Redesigning a nanobody against a spore coat protein U domain

The target is a spore coat protein U domain-containing protein from Sinimarinibacterium sp. CAU 1509: MACTVLSTSAFSATVTDNLVVNATVVNSCSVTGDTLNFGNVDALTGTTVDVTATISVTCTLGTTYNVQLDQGTYGASVTTRKMQKAASTELLSYHLYTSVLNTTEWGVTNGVDTVAGTGLGIAATPHLVYGSIPAGQEVPAGSYSDTVTITVAY

The starting nanobody is: QVQLVESGGGLVQPGGSLRLSCAASGFDIDNYVMGWYRQAPGKQRELVARFLEGLPAYYADSVKGRFTISGDNAKNTVYLQMNSLKPEDTAVYYCNAREVPLRANVRAEHYWGQGTQVTVSS

In silico complex, binder last:
Amino acid sequence: MACTVLSTSAFSATVTDNLVVNATVVNSCSVTGDTLNFGNVDALTGTTVDVTATISVTCTLGTTYNVQLDQGTYGASVTTRKMQKAASTELLSYHLYTSVLNTTEWGVTNGVDTVAGTGLGIAATPHLVYGSIPAGQEVPAGSYSDTVTITVAY
Amino acid sequence: QVQLVESGGGLVQPGGSLRLSCAASGFDIDNYVMGWYRQAPGKQRELVARFLEGLPAYYADSVKGRFTISGDNAKNTVYLQMNSLKPEDTAVYYCNAREVPLRANVRAEHYWGQGTQVTVSS
């Protein structure tokens, strides 16, 4: 009686193909403004009043952007911004600058009078707004306000 | 406690040079926006130059290329080097210091010196 040792190798046939999986990650930004509050101002006999505010920008990692400020509601240009007295037509001149030296009016022209940045992902980037009210203005007492639109261009 | 003391003014001929000094006490100049202003008789006080450590200085168009603002932190002193002086540069020159704001919605305090006279005779 011959004893045969059978070794079995099992082969399974397989076929393959590819599933192509795609996604597009888009650039995204958000912005939060704050209130710039000059407080009590002696517009006639006081000195120049300088106060800052913060604009917080959150953009996707590596997204480059520019922060633009418009001329506000009552200004004729970004260099002639005005606040208006409540329930009145009286106007108080003020400025918003891009830097602590108070030399460049913050405007809407990228590469000229805007503030650039690069997104950090989930971390917000603070940008200071340097507000200034010049001395020597002949305006009546009262509450003055303006609204400036912030645009993040990316 | 904050004090600014200007010196170095005087009488000079057109084309001459002067260096103004502003010695500061009560704060460190490298933490403040330092500036020079001038006021001619019958005119409003005007900005001449501004300086903050680490930033390019600002100059009024009328003085660009002729005046230089600088600081010496060891002496806590700001200088205005004035070259190629003209009769229209005749004024009282004032040193100014403005706080660099550390928080939003806090008023930056301003401090002024007493001024130093510069006269450019014709």
């Amino acid at each position: 009686m011959a004893c045969t040792v059978l070794s079995t190798s099992a082969f399974s046939a397989t076929v393959t193909d590819n599933l192509v999986v795609n996604a597009t990650v888009v650039n995204s930004c958000s912005v939060t403004g704050d209130t710039l509050n000059f407080g009590n101002v002696d517009a006639l006999t006081g000195t120049t009043v300088d106060v800052t505010a913060t604009i917080s920008v959150t953009c996707t990692l590596g997204t480059t952007y520019n922060v633009q400020l418009d001329q506000g509601t009552y200004g004729a240009s970004v260099t002639t911004r005005k606040m208006q007295k409540a329930a009145s037509t009286e106007l108080l001149s003020y400025h918003l600058y891009t830097s602590v030296l108070n030399t460049t009016e913050w405007g809407v022209t990228n590469g000229v009078d805007t503030v650039a940045g690069t997104g950090l992902g989930i971390a917000a980037t603070p940008h200071l707004v340097y507000g200034s009210i010049p001395a020597g203005q002949e305006v009546p007492a009262g509450s003055y306000s303006d609204t400036v639109t912030i645009t993040v261009a990316y | 406690q904050v004090q600014l003391v200007e010196s170095g003014g005087g009488l000079v001929q057109p084309g001459g040079s002067l260096r103004l000094s502003c010695a500061a006490s009560g704060f460190d100049i490298d933490n403040y926006v330092m500036g020079w202003y001038r006021q001619a008789p019958g005119k409003q006080r005007e900005l001449v130059a501004r300086f903050l450590e680490g930033l390019p200085a600002y100059y009024a168009d009328s003085v660009k290329g002729r005046f230089t603002i600088s600081g010496d932190n060891a002496k806590n002193t700001v200088y205005l080097q004035m070259n190629s002086l003209k009769p229209e540069d005749t004024a009282v020159y004032y040193c100014n210091a403005r706080e660099v704001p550390l928080r939003a919605n806090v008023r930056a305090e301003h401090y002024w010196g007493q001024g130093t006279q510069v006269t450019v005779s014709s």

All structures here are modelled, and every verdict on binding comes from a prediction rather than an experiment. Residues are numbered sequentially along each chain, not by an antibody scheme.

The site has two main parts. The nanobody's CDR3 lies along the target strand from V49 to T54 and reaches the neighbouring loop around T35 to F38, while CDR2 meets the target loop from V100 to T103. Every edit is to the nanobody, and each trial is compared with the best design so far, called the template.

What happens with R50W/R98K? The binder's R50 hydrogen-bonds to the backbone of target L101 and N102, while its R98 forms a salt bridge with target D50 and bonds to the backbone of target V100. Computed binding goes down sharply, and no reliable pose emerges. Lysine keeps the charge, but neither replacement offers arginine's spread of hydrogen-bond donors, which may be the problem.

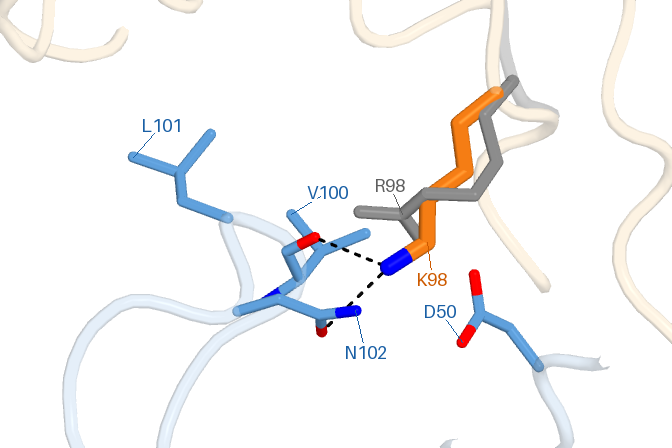
R98K near target D50, V100, L101 and N102, with the old side chain in gray, the new one in orange and target residues in blue. Dashes in these pictures mark polar contacts in a single prediction; the text goes by what most predictions agree on, which may be fewer bonds.

How does Y58L/N105Q/R107M fare? Y58 rests on target T103. N105 hydrogen-bonds to the backbone of target T35 and N37 and pairs its own backbone with target T52, while R107 bonds to the backbone of target F38 and N40 and lies against V49. Predicted binding is much weaker. The model cannot place the binder confidently, though one plausible cause is that glutamine holds its amide too far out for N105's bonds.

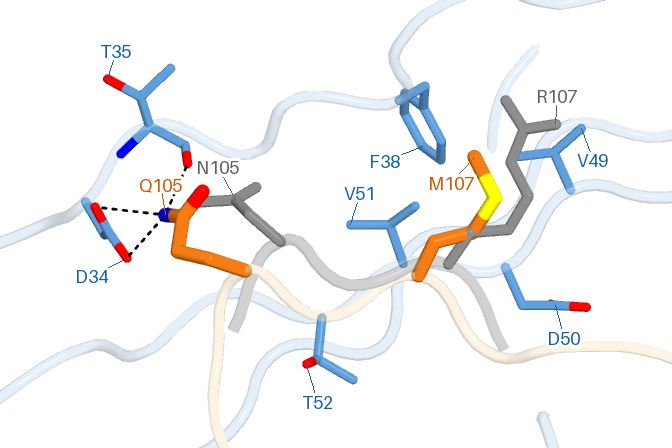
N105Q and R107M beside target T35, F38 and V49 to T52.

What about A104L/R107P? A104 touches target A53, and R107 has those backbone bonds and its contact with V49. Computed binding goes up, and this becomes the template. L104 spreads across target T52, A53 and T54, and P107 sits against V49 and V51. Covering more of the strand's nonpolar surface, perhaps with a stiffer loop, seems to outweigh losing the arginine's bonds and one from the binder's R103 backbone to target T52.

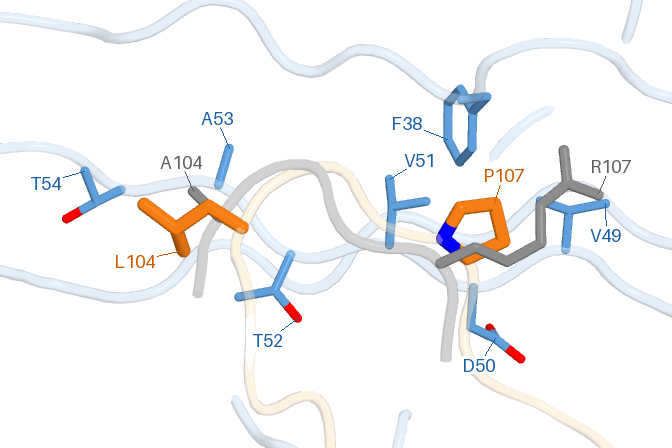
R107P and A104L along target V49 to T54.

Where does R50Y/R98F/N105Q lead? It replaces the three binder residues that bond to target L101 and N102, to D50 and V100, and to T35 and N37. Predicted binding is far weaker, with no dependable pose. Phenylalanine cannot make the salt bridge, but any of the three edits could contribute.

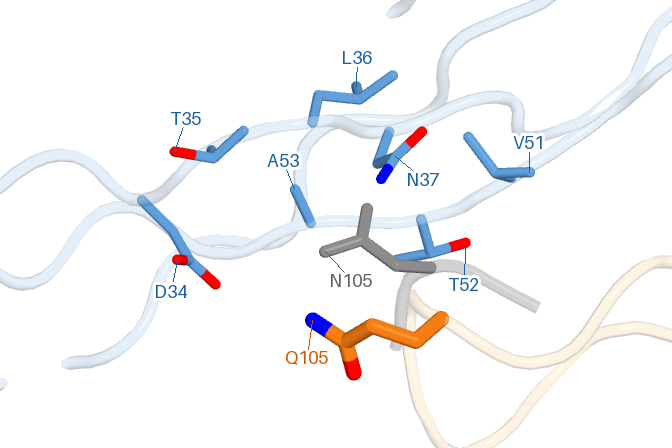
N105Q near target T35, N37 and T52, with the variant laid onto the earlier design's pose.

And N105S/V106W? N105 links the target's T35 loop to its strand, while V106 only grazes target D50 and V51. Computed binding drops steeply, and the binder finds no convincing placement. Serine may be too short to bridge the gap, or tryptophan too large for its spot.

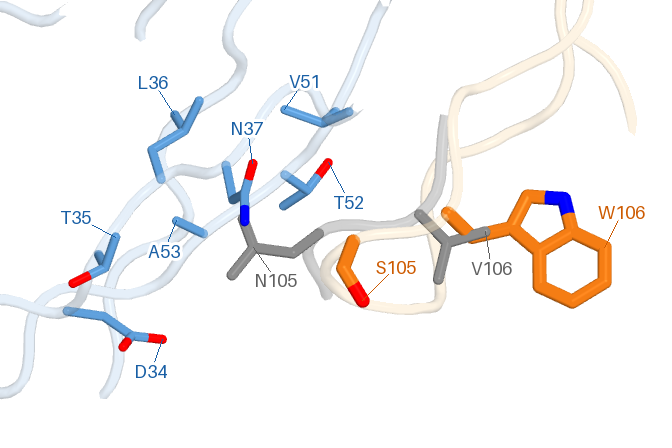
N105S and V106W near target T35, N37, V51 and T52, overlaid on the earlier design's pose.

What does P56L/Y58M do? P56 hardly reaches target L101, and Y58 lies on T103. Predicted binding is essentially unchanged, so the template stays. L56 remains peripheral, and M58 touches target N102 as well as T103. The binder's V33 gains contact with target L101, while its R50 loses the bond to N102. Position 58 apparently does not need an aromatic ring.

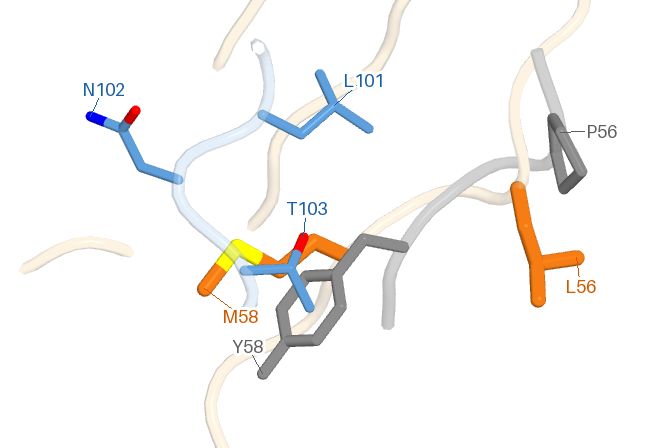
Y58M and P56L beside target L101, N102 and T103.

How about R50S/Y58F/V106I? R50 bonds to the target's L101 loop, Y58 covers T103, and V106 skims the strand. Computed binding goes down. F58 and I106 keep their predecessors' contacts and V33 picks up target L101, but S50 barely reaches that residue. Losing the arginine's reach and hydrogen bonds is the likeliest explanation.

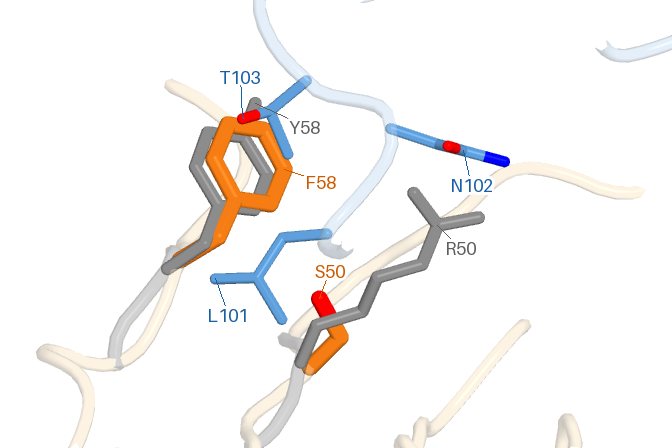
R50S and Y58F facing target L101 to T103.

What comes of P56E/Y58H? These again replace the proline at the fringe of target L101 and the tyrosine on T103. Predicted binding is stronger, and both edits join the template. E56 stays marginal and H58 still rests on T103, so the local contacts do not explain the gain. Elsewhere, V33 meets target L101, R50 gives up its bond to N102, and framework residue W112 gains a hydrogen bond to target T47, suggesting a small shift in how the binder sits.

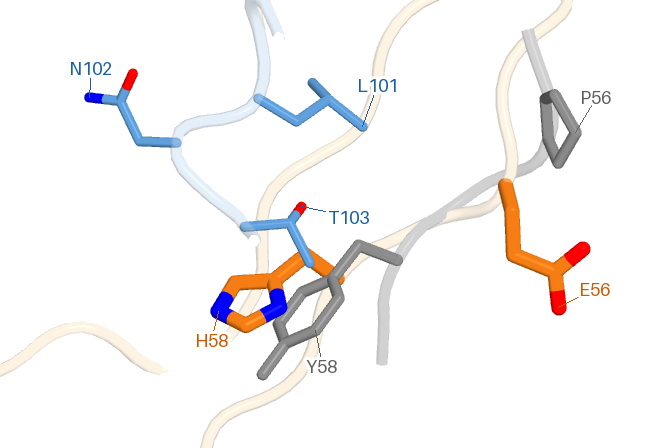
Y58H and P56E next to target L101, N102 and T103.

What is the effect of V33L/P107K? V33 now leans on target L101, and P107 on V49 and V51. Computed binding falls a long way. K107 keeps both valine contacts and adds a bond to the backbone of target N40, but L33 scarcely touches L101. The binder's H110 and W112 also lose their hold on the target's T47 and T48 stretch. Small gains by N105 and A108 do not appear to repay those losses.

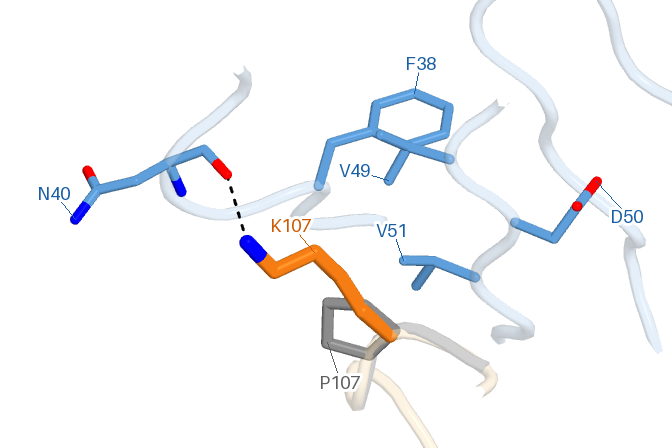
P107K among target F38, N40, V49, D50 and V51.

How does P101L/L104V/N105D turn out? The binder's P101 touches target T52, L104 spans T52 to T54, and N105 bonds to the T35 and N37 backbone. Predicted binding is much weaker, and no trustworthy pose remains. Aspartate matches asparagine's size but cannot donate a side-chain hydrogen bond to a backbone carbonyl, and valine probably covers less of the strand.

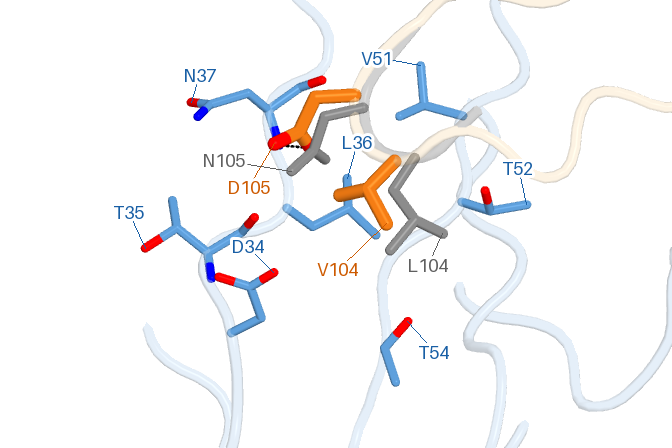
N105D and L104V near target T35, N37, T52 and T54.

What follows from R50Y/L55Y/P101S? R50 and L55 both contact target L101, and the binder's P101 meets T52. Computed binding goes down markedly. Both tyrosines still touch L101, and Y50 even keeps the backbone bond, but S101 nearly loses T52, while H110 and W112 come away from target T47. The larger rings may tilt the binder at the expense of that distant edge.

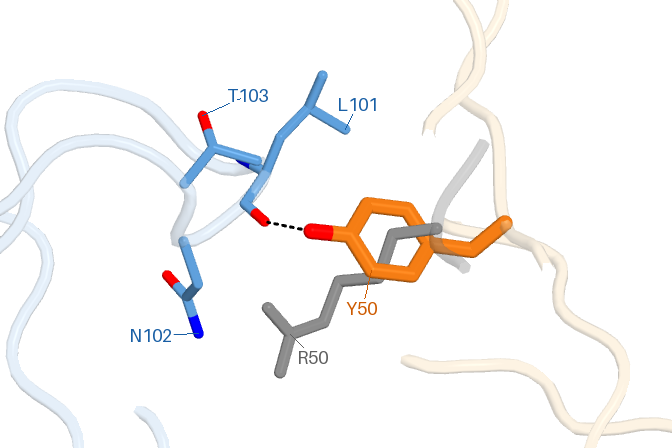
R50Y against target L101, N102 and T103.

What about V33H/N105L? V33 sits against target L101, and N105 holds the backbone of T35 and N37. Predicted binding is far weaker, without a credible pose. Leucine has no amide for those bonds, and histidine brings a polar ring to a greasy contact.

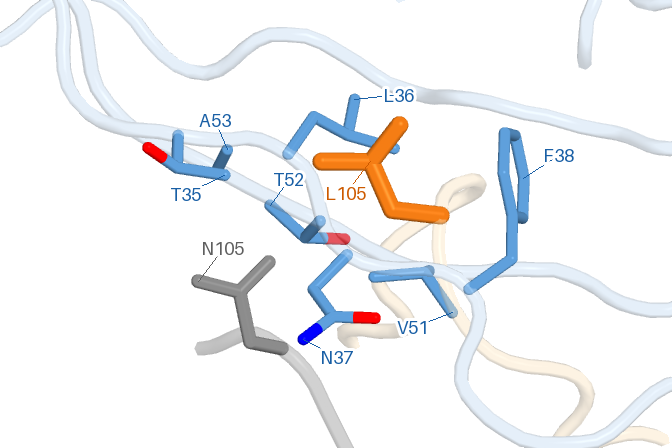
N105L near target T35 to F38 and V51 to A53, superimposed on the earlier design's pose.

How does H58D/L104P compare? H58 lies on target T103, and L104 on T52 through T54. Computed binding goes down. D58 keeps its contact, but P104 only brushes the strand, and N105 and P107 lose target V51 and V49 respectively. The binder gains some contact at the target's V100 loop, so the loosened strand is the more likely cause.

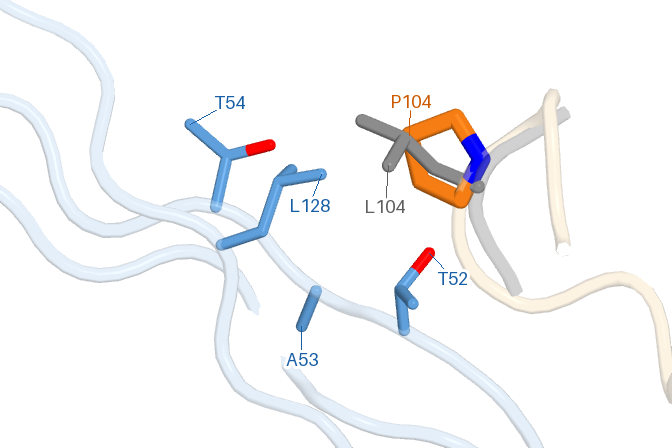
L104P beside target T52, A53, T54 and L128.

What happens with L55I/L104W? The first leucine meets target L101, and the second covers T52 to T54. Predicted binding weakens greatly, leaving the pose unresolved. Tryptophan may be too bulky here, although isoleucine's different branching could also matter.

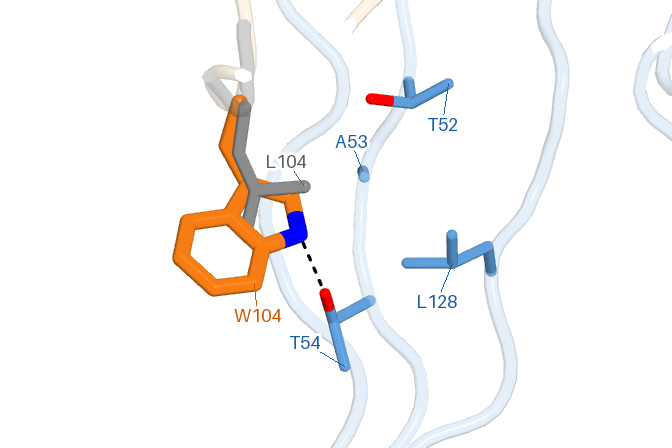
L104W with target T52 to T54 and L128.

And A57I/P107R? A57 makes only glancing contact with target L101, and P107 rests on V49 and V51. Computed binding goes down heavily, with no settled pose. The starting design docks with arginine at 107, so that residue alone is an incomplete explanation, and isoleucine may crowd CDR2.

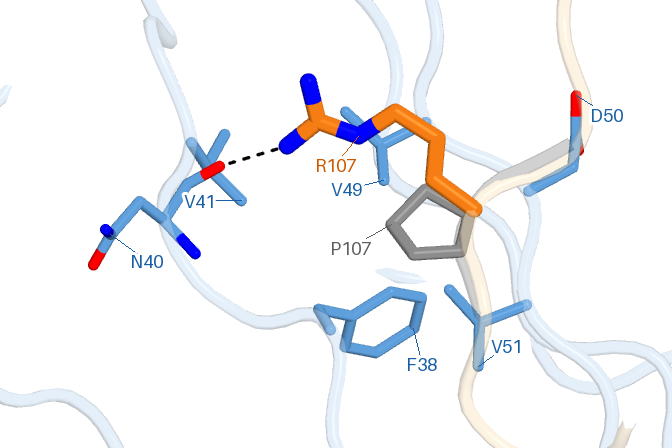
P107R near target F38, N40, V41 and V49 to V51.

Where does V33P/P101Y land? V33 contacts target L101, and the binder's P101 contacts T52. Predicted binding is much weaker, and the placement is uncertain. Proline may distort the backbone at 33, or tyrosine may not fit beside the strand.

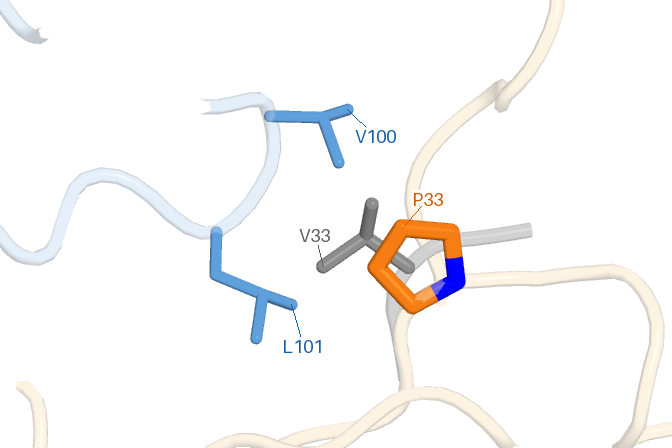
V33P near target V100 and L101.

What does N31D/A57P/P101K do? N31 has no steady contact with the target, A57 just skirts target L101, and P101 touches T52. Computed binding goes up, and all three edits are kept. D31 and K101 make no lasting contact and P57 stays marginal, but the binder's L102 now settles against target T52 and L128. Replacing P101 may let the loop bring this leucine in, though the other edits to 101 came in weaker designs, and no edit here is tested alone.

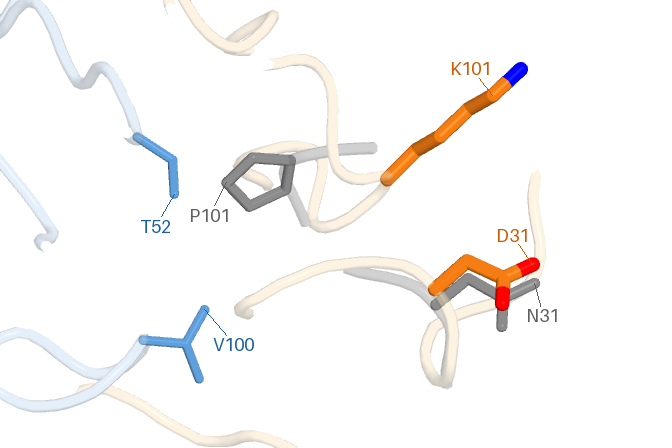
P101K and N31D with target T52 and V100.

That design is the best overall. It carries N31D/P56E/A57P/Y58H/P101K/A104L/R107P, and its predicted binding is far stronger than the start's, with moderate confidence in the modelled interface.

Its sequence is: QVQLVESGGGLVQPGGSLRLSCAASGFDIDDYVMGWYRQAPGKQRELVARFLEGLEPHYADSVKGRFTISGDNAKNTVYLQMNSLKPEDTAVYYCNAREVKLRLNVPAEHYWGQGTQVTVSS

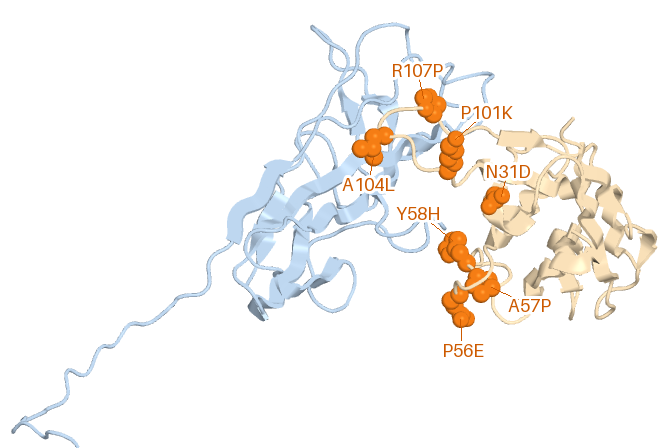
The whole final complex, with the target in pale blue, the binder in pale orange and side chains that differ from the start as orange spheres.

For this target, the predictions favor a CDR3 that pairs with the strand, through the backbones of N105 and A108, and covers it with modest nonpolar side chains. That means L102 on target T52 and L128, L104 on T52 to T54, and P107 on V49 and V51. They favor keeping the polar anchors too: N105 for the target's T35 and N37 backbone, R98 and H110 for target D50, R50 for the backbone of target L101, and W112 for target T47. Target L101 is best flanked by the binder's V33 and L55, while binder positions 56 and 58 accept more variety.

The changes to avoid are replacing N105, R50, R98 or V33, putting large aromatics at 55 or 104, shrinking L104, and returning to a long basic residue at 107. Each appears only in designs with weaker predicted binding, though always alongside other edits, so the individual blame remains an inference.